Changing an antibody Fv against a bacterial four helix bundle protein

The starting design is an antibody Fv that rests its light-chain CDR-L1 and CDR-L2 loops and its heavy-chain CDR-H3 loop against the target, a bacterial four helix bundle protein.

Target: MLKDLHERVPKFSKQYKYLLGEKMLGCCAECIVLINQISTERENEKRIVYVSEISINISKLLTYVRVANELHQLGKENAYFFLSEKILDILNQTENWKKFLQKR

Starting design: VH: QVQLQQSGAELVRPGTSVKMSCKAAGYTFTDDDMGWIKQRPGHGLEWIGDIDPKNGNTNYNEKFKVKATLTADTSSVTAYMQLSSLTSEDSAIYYCTRIGADDLDYWGQGTLVTVSA VL: DIVMTQSPSSLAMSVGQKVTLSCKSSQSSQSSGLGFGPYAWYQQKPGQSPKMLVYFGIDRDSGVPDRFIGSGSGTDFTLTISSVQAEDLADYFCQQFLKGRYTFGAGTKLELK

Co-folded model of the target and the binder:
Amino acid sequence: MLKDLHERVPKFSKQYKYLLGEKMLGCCAECIVLINQISTERENEKRIVYVSEISINISKLLTYVRVANELHQLGKENAYFFLSEKILDILNQTENWKKFLQKR
Amino acid sequence: QVQLQQSGAELVRPGTSVKMSCKAAGYTFTDDDMGWIKQRPGHGLEWIGDIDPKNGNTNYNEKFKVKATLTADTSSVTAYMQLSSLTSEDSAIYYCTRIGADDLDYWGQGTLVTVSA
Amino acid sequence: DIVMTQSPSSLAMSVGQKVTLSCKSSQSSQSSGLGFGPYAWYQQKPGQSPKMLVYFGIDRDSGVPDRFIGSGSGTDFTLTISSVQAEDLADYFCQQFLKGRYTFGAGTKLELK
């Protein structure tokens, strides 16, 4: 996911690089911050909040990928399906992580 | 606190069957699948299968599909595994484990099965 | 079939040393590049049942000391013990959940000198 976006966002048109590309990479940056916060958090209730925020950012990213596709910033349609399938699987991973923490 | 209490050790003859139990406590039994794991010295851990106690649906490792039969009884809050046509290769410690989201988060103490001629 | 290759098979270490255990899966889940995934690490002390140490690749279970650090992505996972203690004598197993199946590594036996 992160590597794929890092390779593709610089190829957006200049206008959409600032309007959309930066928001997409910003979702990834926020996830990195949240993961660092989880690594030092001992309270499960707070860890659940951080994992939920990760899921929100990944969900936002999926929306931005769809918008980028509709604005023809991803090139070929295979890039959209490739990215969206990957992001959906990762979102499911974070939902399972949240469910696990809720049962602990 | 989640607890899984397994039945005691079994000493059995080849060609027979054995049925072991796993009694659950400290959570809603029907909310989570129950998994079963085999451990032999030198062979590590092997997943046998799992069961949804709510409806009895099972998911087996193909290697164990004929060997193992998983059942659950919601009234006694107990999961069961039966092993059939026992051989010396079935001598192992067998664990029940709760499947949280997708992980094996709580383990029983294990049931030792010894198959001896 | 998914194969989990765990290394080393055994290791003898002194108290205070850093230990790294590795697992490699023959089949990958999708990787975020952020370190988490459907992987777990288990500790089994002599005569005891396995105990989960790390869930979802990186998240330590309740009561697990901070010296246990899970990391990895895709097919490659590690468990690092930053400063081994005497009570860490155990077998360690990695595990992947993928497509409804649970696959374990062969284990690493940690011995203390």
């Amino acid at each position: 996911m992160l590597k794929d976006l890092h390779e593709r966002v610089p190829k957006f048109s200049k206008q959409y690089k600032y309007l959309l590309g930066e928001k997409m990479l910003g979702c990834c940056a926020e996830c990195i911050v949240l993961i660092n916060q989880i690594s030092t958090e001992r309270e499960n209730e707070k860890r659940i909040v951080y994992v939920s925020e990760i899921s929100i950012n990944i969900s936002k990213l999926l929306t931005y990928v769809r918008v980028a596709n509709e604005l023809h910033q991803l090139g070929k349609e295979n890039a959209y399906f490739f990215l969206s399938e990957k992001i959906l699987d990762i979102l499911n991973q974070t939902e399972n992580w949240k469910k696990f923490l809720q049962k602990r | 606190q989640v607890q899984l209490q397994q039945s005691g050790a079994e000493l059995v003859r080849p060609g027979t069957s054995v049925k072991m139990s796993c009694k659950a406590a400290g959570y809603t039994f029907t909310d989570d699948d129950m998994g079963w794991i085999k451990q032999r010295p030198g062979h590590g851990l092997e997943w046998i299968g799992d069961i949804d106690p709510k409806n009895g649906n099972t998911n087996y490792n193909e290697k164990f599909k004929v060997k193992a039969t998983l059942t659950a009884d919601t009234s006694s809050v107990t999961a069961y595994m039966q092993l059939s046509s026992l051989t010396s290769e079935d001598s192992a410690i067998y664990y029940c484990t709760r499947i949280g989201a997708d992980d094996l988060d709580y383990w029983g103490q294990g049931t030792l099965v010894t198959v001896s001629a | 079939d998914i194969v989990m290759t765990q290394s080393p098979s055994s290791l003898a270490m002194s108290v205070g040393q850093k230990v790294t255990l590795s697992c490699k899966s023959s089949q990958s889940s999708q990787s975020s590049g952020l370190g988490f995934g459907p992987y777990a690490w288990y500790q089994q002390k002599p005569g005891q049942s396995p105990k989960m140490l790390v869930y979802f690749g990186i998240d330590r279970d309740s009561g697990v000391p901070d010296r246990f650090i899970g990391s990895g992505s895709g097919t490659d996972f590690t468990l690092t013990i930053s400063s081994v203690q005497a009570e860490d004598l155990a077998d360690y197993f990695c595990q992947q959940f993928l497509k409804g199946r649970y696959t374990f590594g062969a284990g690493t036996k940690l011995e203390l000198k």

Numbering is sequential along each chain. Light-chain Leu34 and Phe36 cover a hydrophobic patch that includes target Ile32, Ile35 and Ile90, while CDR-L2 meets target Trp97 and CDR-H3 meets target Asn96 and Phe100. All structures and binding outcomes here are computed predictions, not laboratory measurements. Each round starts from the baseline, the best design so far.

Problem: Is the light-chain D59T variant predicted to bind the target more strongly?

Solution: No, it is predicted to bind more weakly, so the baseline stays. Light-chain Asp59 forms a salt bridge with target Arg47 and both hydrogen-bonds to and rests against target Trp97. Neutral threonine cannot supply that salt bridge, a plausible cause, although the variant cannot be placed reliably on the target.

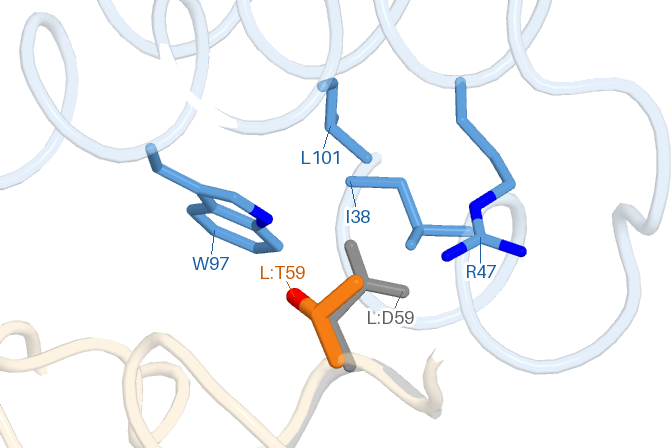
Light-chain D59T is laid onto the earlier pose near target Arg47 and Trp97, with the old side chain gray, the new one orange and target residues blue. Dashes in these pictures mark polar contacts in a single prediction; the discussion ignores those that don't recur across predictions.

Problem: Does light-chain S31Y/D61S make a better or a worse predicted binder?

Solution: A worse predicted binder, and both changes are dropped. In the baseline, light-chain Ser31 shares a backbone hydrogen bond with target Met1, and light-chain Asp61 pairs with target Arg104. Added bulk or lost charge could matter, but the variant's placement is uncertain and neither change is isolated.

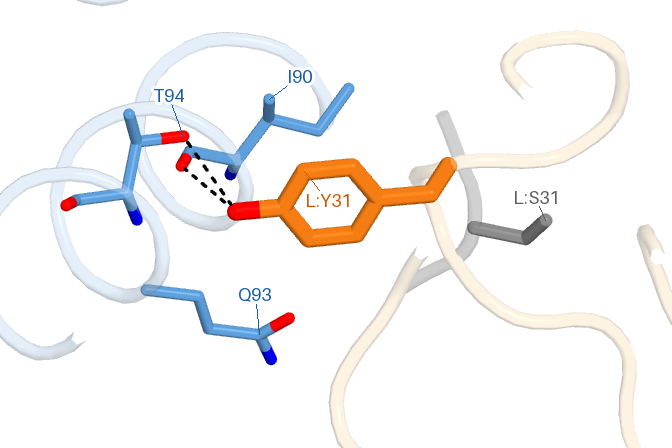
Light-chain S31Y is shown with target Ile90, Gln93 and Thr94.

Problem: Would you keep the heavy-chain D103L variant or drop it?

Solution: Keep it; predicted binding improves greatly, making this the baseline. The aspartate has no steady target contact, whereas leucine settles against target Phe100. A nonpolar side chain probably suits that aromatic ring better than a carboxylate does. Elsewhere, light-chain Leu34 gains contact with target Met1, Leu2 and Cys28, while light-chain Arg60 loses its hydrogen bond to target Ser39.

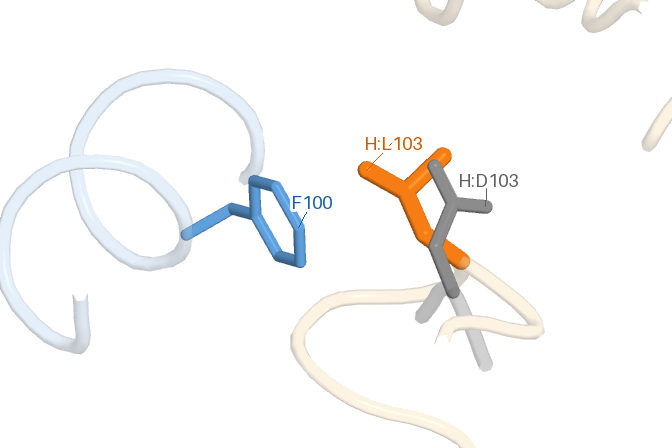
Heavy-chain D103L is shown with target Phe100.

Problem: Is the heavy-chain D102P/D105S variant predicted to bind more strongly?

Solution: No, predicted binding is far weaker, and the pair is discarded. In the baseline, heavy-chain Asp102 hydrogen-bonds to target Asn96 and heavy-chain Asp105 lies against target Phe100. Proline removes a polar side chain and restricts the loop, while serine shortens the reach. Without a reliable modelled arrangement, either explanation is tentative.

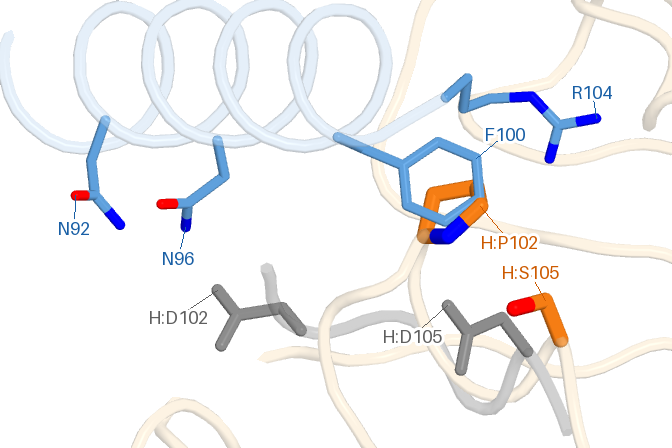
Heavy-chain D102P/D105S is laid onto the earlier pose beside target Asn92, Asn96, Phe100 and Arg104.

Problem: Does heavy-chain D102S with light-chain I58R make a better or a worse predicted binder?

Solution: A much worse one by prediction, so the baseline holds. Heavy-chain Ser102 only grazes target Asn96, losing the hydrogen bond. Light-chain Arg58 meets target Ser39, where isoleucine lies against target Ile35 and Trp97. CDR-L1 also loses backbone bonds to target Met1 and Leu2. Both polar and hydrophobic losses may contribute.

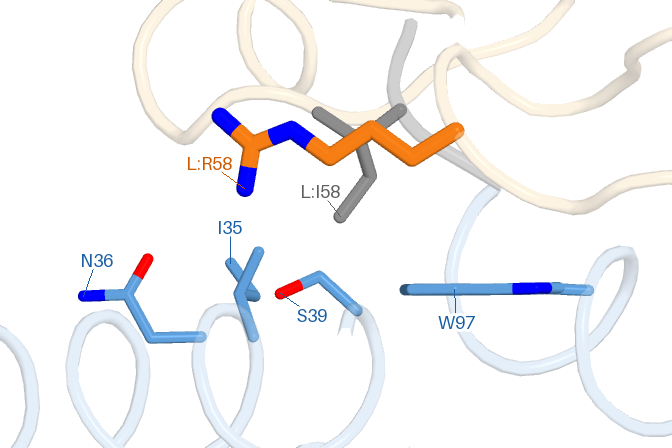
Light-chain I58R is shown with target Ile35, Asn36, Ser39 and Trp97.

Problem: Would you keep or drop light-chain L34V?

Solution: Drop it; predicted binding suffers badly. Leucine reaches target Met1, Leu2, Cys28, Cys31 and Ile32, of which valine retains only Ile32. Nearby, light-chain Phe36 loses target Ile35. Valine is also hydrophobic, but seems too short to fill this patch.

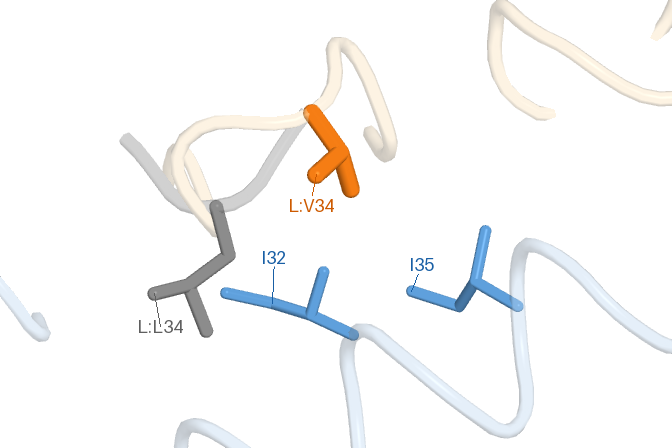
Light-chain L34V is shown near target Ile32 and Ile35, with the old binder laid onto the new pose.

Problem: Is the heavy-chain G100Y variant predicted to bind more strongly?

Solution: Yes, predicted binding strengthens, and this becomes the baseline. Glycine scarcely reaches target Phe100, while tyrosine lies against target Lys99, Phe100 and Lys103. Its ring can cover both an aromatic neighbour and the hydrocarbon stems of lysines. That apparently outweighs the lost salt bridges from heavy-chain Asp32 to target Lys103 and from light-chain Asp61 to target Arg104.

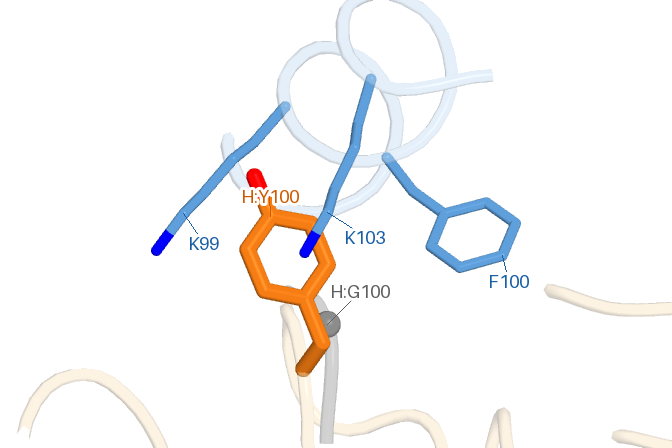
Heavy-chain G100Y is shown with target Lys99, Phe100 and Lys103.

Problem: Does light-chain S31L make a better or a worse predicted binder?

Solution: A worse predicted binder, so serine stays. Leucine preserves the backbone hydrogen bond with target Met1 but finds no packing partner, and light-chain Leu34 loses contact with target Met1 and Leu2. The extra bulk may disturb how the loop sits.

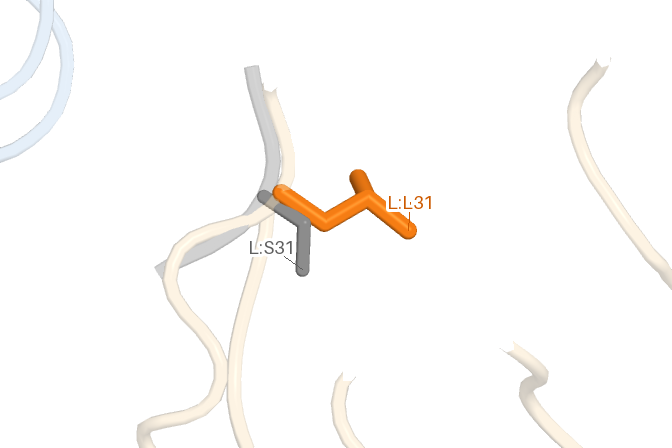
Light-chain S31L is shown with no target residue close enough to draw.

Problem: Would you keep the light-chain G35R variant or drop it?

Solution: Drop it; computed binding falls sharply. Arginine, like glycine, only brushes target Ile35. Meanwhile light-chain Ser31 and Ser32 lose their backbone bonds with target Met1 and Leu2, and the former turns to target Ile90 and Gln93. Glycine may permit a loop shape that other residues resist.

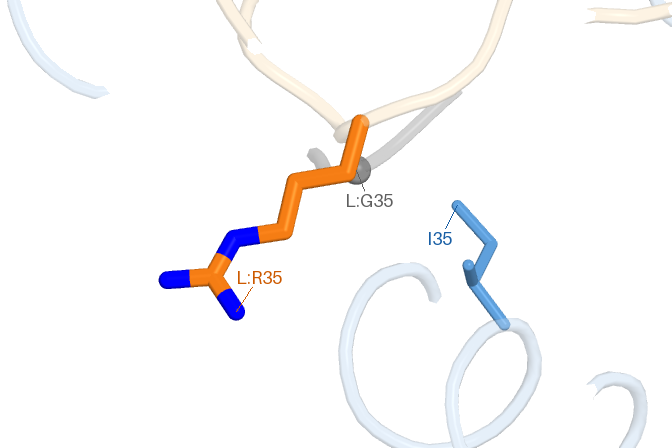
Light-chain G35R is shown with target Ile35.

Problem: Is the light-chain S29P/Q30D variant predicted to bind more strongly?

Solution: No, predicted binding is comparable, and the baseline is unchanged. Light-chain Ser29 only skims target Lys86, as light-chain Gln30 does target Asp89 and Gln93. Neither replacement makes a steady contact, so little seems to be at stake. Light-chain Asp61 regains its salt bridge with target Arg104.

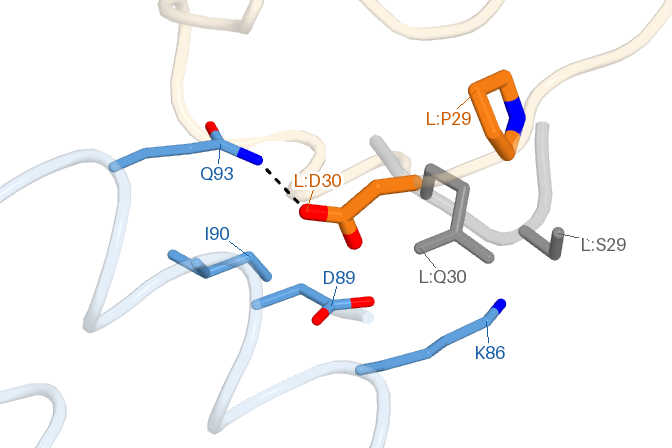
Light-chain S29P/Q30D is shown with target Lys86, Asp89, Ile90 and Gln93.

Problem: Does light-chain S29P/G33E make a better or a worse predicted binder?

Solution: A better predicted binder, and both changes enter the baseline. Where glycine hardly meets target Leu2, light-chain Glu33 rests on it and hydrogen-bonds to the backbone of target Met1, Leu2 and Lys3. A carboxylate suits the exposed amide groups at the start of a helix. Light-chain Gln30 also bonds to target Met1, while light-chain Ser31 and Ser32 give up their backbone bonds there. Light-chain Pro29 has no steady contact but may shape the loop, so the credit belongs to the pair.

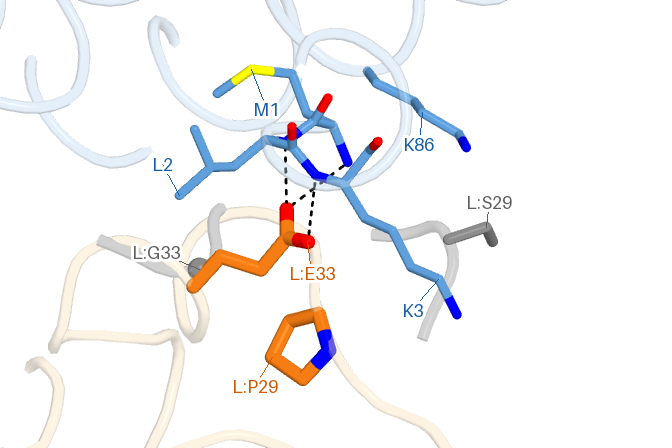
Light-chain S29P/G33E is shown with target Met1, Leu2, Lys3 and Lys86.

Problem: Would you keep or drop light-chain Q30E/P38Y?

Solution: Drop it; predicted binding suffers greatly. Light-chain Glu30 keeps glutamine's contacts and adds a salt bridge to target Lys86, but approaches the like-charged target Asp4. Light-chain Tyr38 keeps proline's contact with target Gln93 and hydrogen-bonds to target Asn96. Elsewhere, light-chain Lys99 loses its salt bridge to target Asp89. Repulsion or an altered loop shape may outweigh the new bonds.

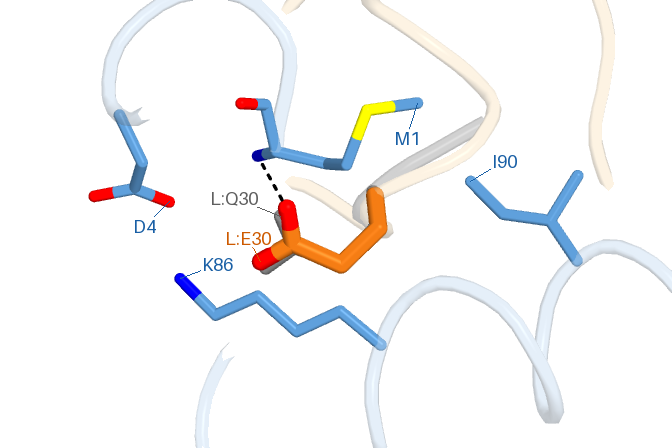
Light-chain Q30E is shown with target Met1, Asp4, Lys86 and Ile90.

Problem: Is the light-chain G35P variant predicted to bind more strongly?

Solution: No, it is expected to bind far more weakly and is set aside. Proline meets target Ile35 more fully than glycine, but light-chain Leu34 loses target Cys28 and Cys31, and light-chain Gln30 loses its bond to target Met1. As with arginine, the result suggests that the loop needs glycine's small size or flexibility.

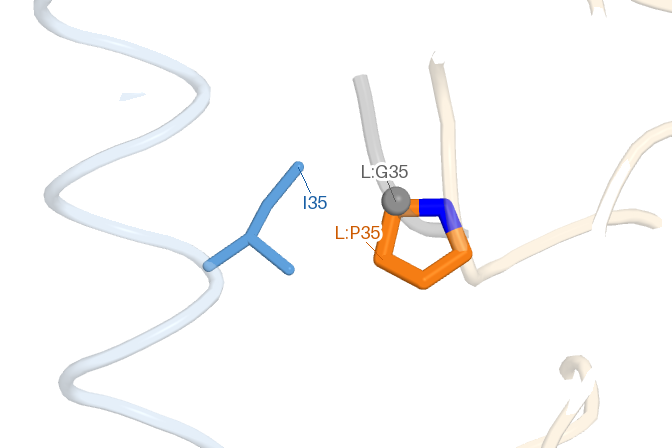
Light-chain G35P is shown with target Ile35.

Problem: Does light-chain P38S make a better or a worse predicted binder?

Solution: A far worse predicted binder, so proline stays. Serine replaces packing against target Gln93 with hydrogen bonds to it. However, light-chain Ser31 loses its own bond to that residue, light-chain Glu33 loses target Lys3, and light-chain Leu34 loses target Ile90. Proline's rigidity may organize the loop, which would also fit the earlier variant carrying tyrosine here.

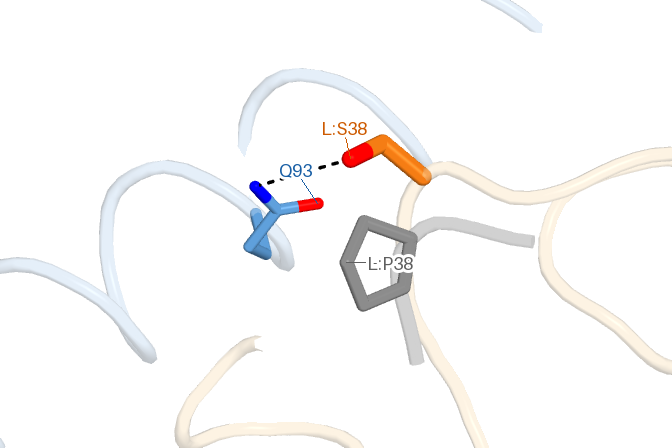
Light-chain P38S is shown with target Gln93.

Problem: Would you keep the heavy-chain Y100E variant or drop it?

Solution: Either way; predicted binding is about the same, and the baseline retains tyrosine. Glutamate still lies against target Phe100 and Lys103, trading contact with target Lys99 for a salt bridge to target Lys103. Charge pairing seems to compensate for the missing ring.

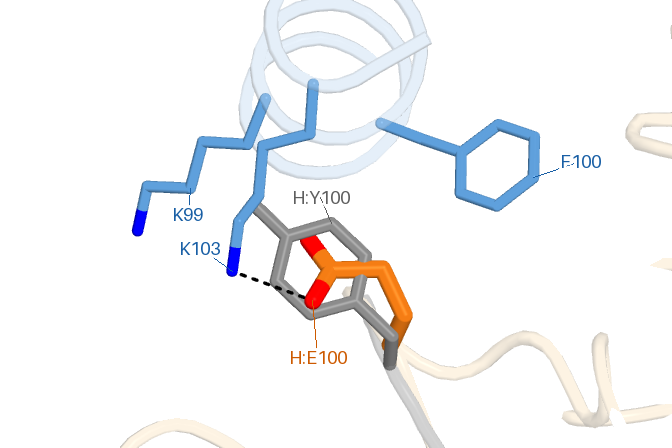
Heavy-chain Y100E is shown with target Lys99, Phe100 and Lys103.

Problem: Is the variant with heavy-chain D102N and light-chain Q30P predicted to bind more strongly?

Solution: No, modelled binding is weaker, and neither change is kept. Heavy-chain Asn102 loses the hydrogen bond to target Asn96, leaving only glancing contacts. Light-chain Pro30 rests on target Lys86, Asp89 and Ile90 but lacks glutamine's bond to target Met1. Either loss could be responsible.

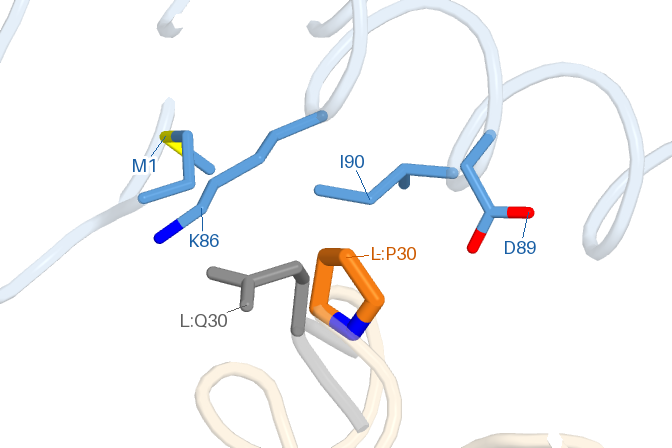
Light-chain Q30P is shown with target Met1, Lys86, Asp89 and Ile90.

The best design overall carries heavy-chain G100Y/D103L and light-chain S29P/G33E. Its interface is confidently modelled, and it is predicted to bind far better than the starting design.

Final design: VH: QVQLQQSGAELVRPGTSVKMSCKAAGYTFTDDDMGWIKQRPGHGLEWIGDIDPKNGNTNYNEKFKVKATLTADTSSVTAYMQLSSLTSEDSAIYYCTRIYADLLDYWGQGTLVTVSA VL: DIVMTQSPSSLAMSVGQKVTLSCKSSQSPQSSELGFGPYAWYQQKPGQSPKMLVYFGIDRDSGVPDRFIGSGSGTDFTLTISSVQAEDLADYFCQQFLKGRYTFGAGTKLELK

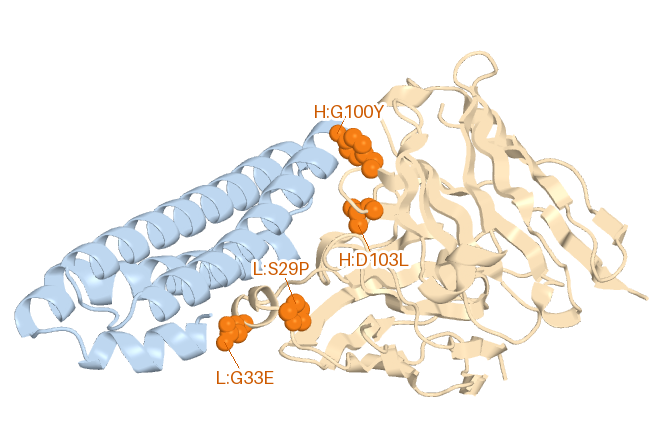
The whole final complex shows the target in pale blue, the binder in pale orange and side chains that differ from the start as orange spheres.

The predictions favor a binder that covers the target's hydrophobic surfaces and surrounds them with matching polar groups. Around target Phe100, that means nonpolar leucine at heavy-chain 103 and a side chain at heavy-chain 100 that also reaches target Lys103, either tyrosine or glutamate. Light-chain Leu34 and Phe36 cover the patch around target Ile32, Ile35 and Ile90, while light-chain Ile58 and Asp59 meet target Trp97, the aspartate also pairing with target Arg47. Light-chain Glu33, introduced together with Pro29, offers a carboxylate to the target's N-terminal backbone.

The predictions disfavor shortening light-chain Leu34, adding bulk at light-chain Ser31, removing the charge of light-chain Asp59, and replacing light-chain Gly35 or Pro38. Heavy-chain Asp102, bonded to target Asn96, also looks worth preserving, though every replacement comes with a second change. Above all, they favor new contacts that leave CDR-L1 seated on its hydrophobic patch.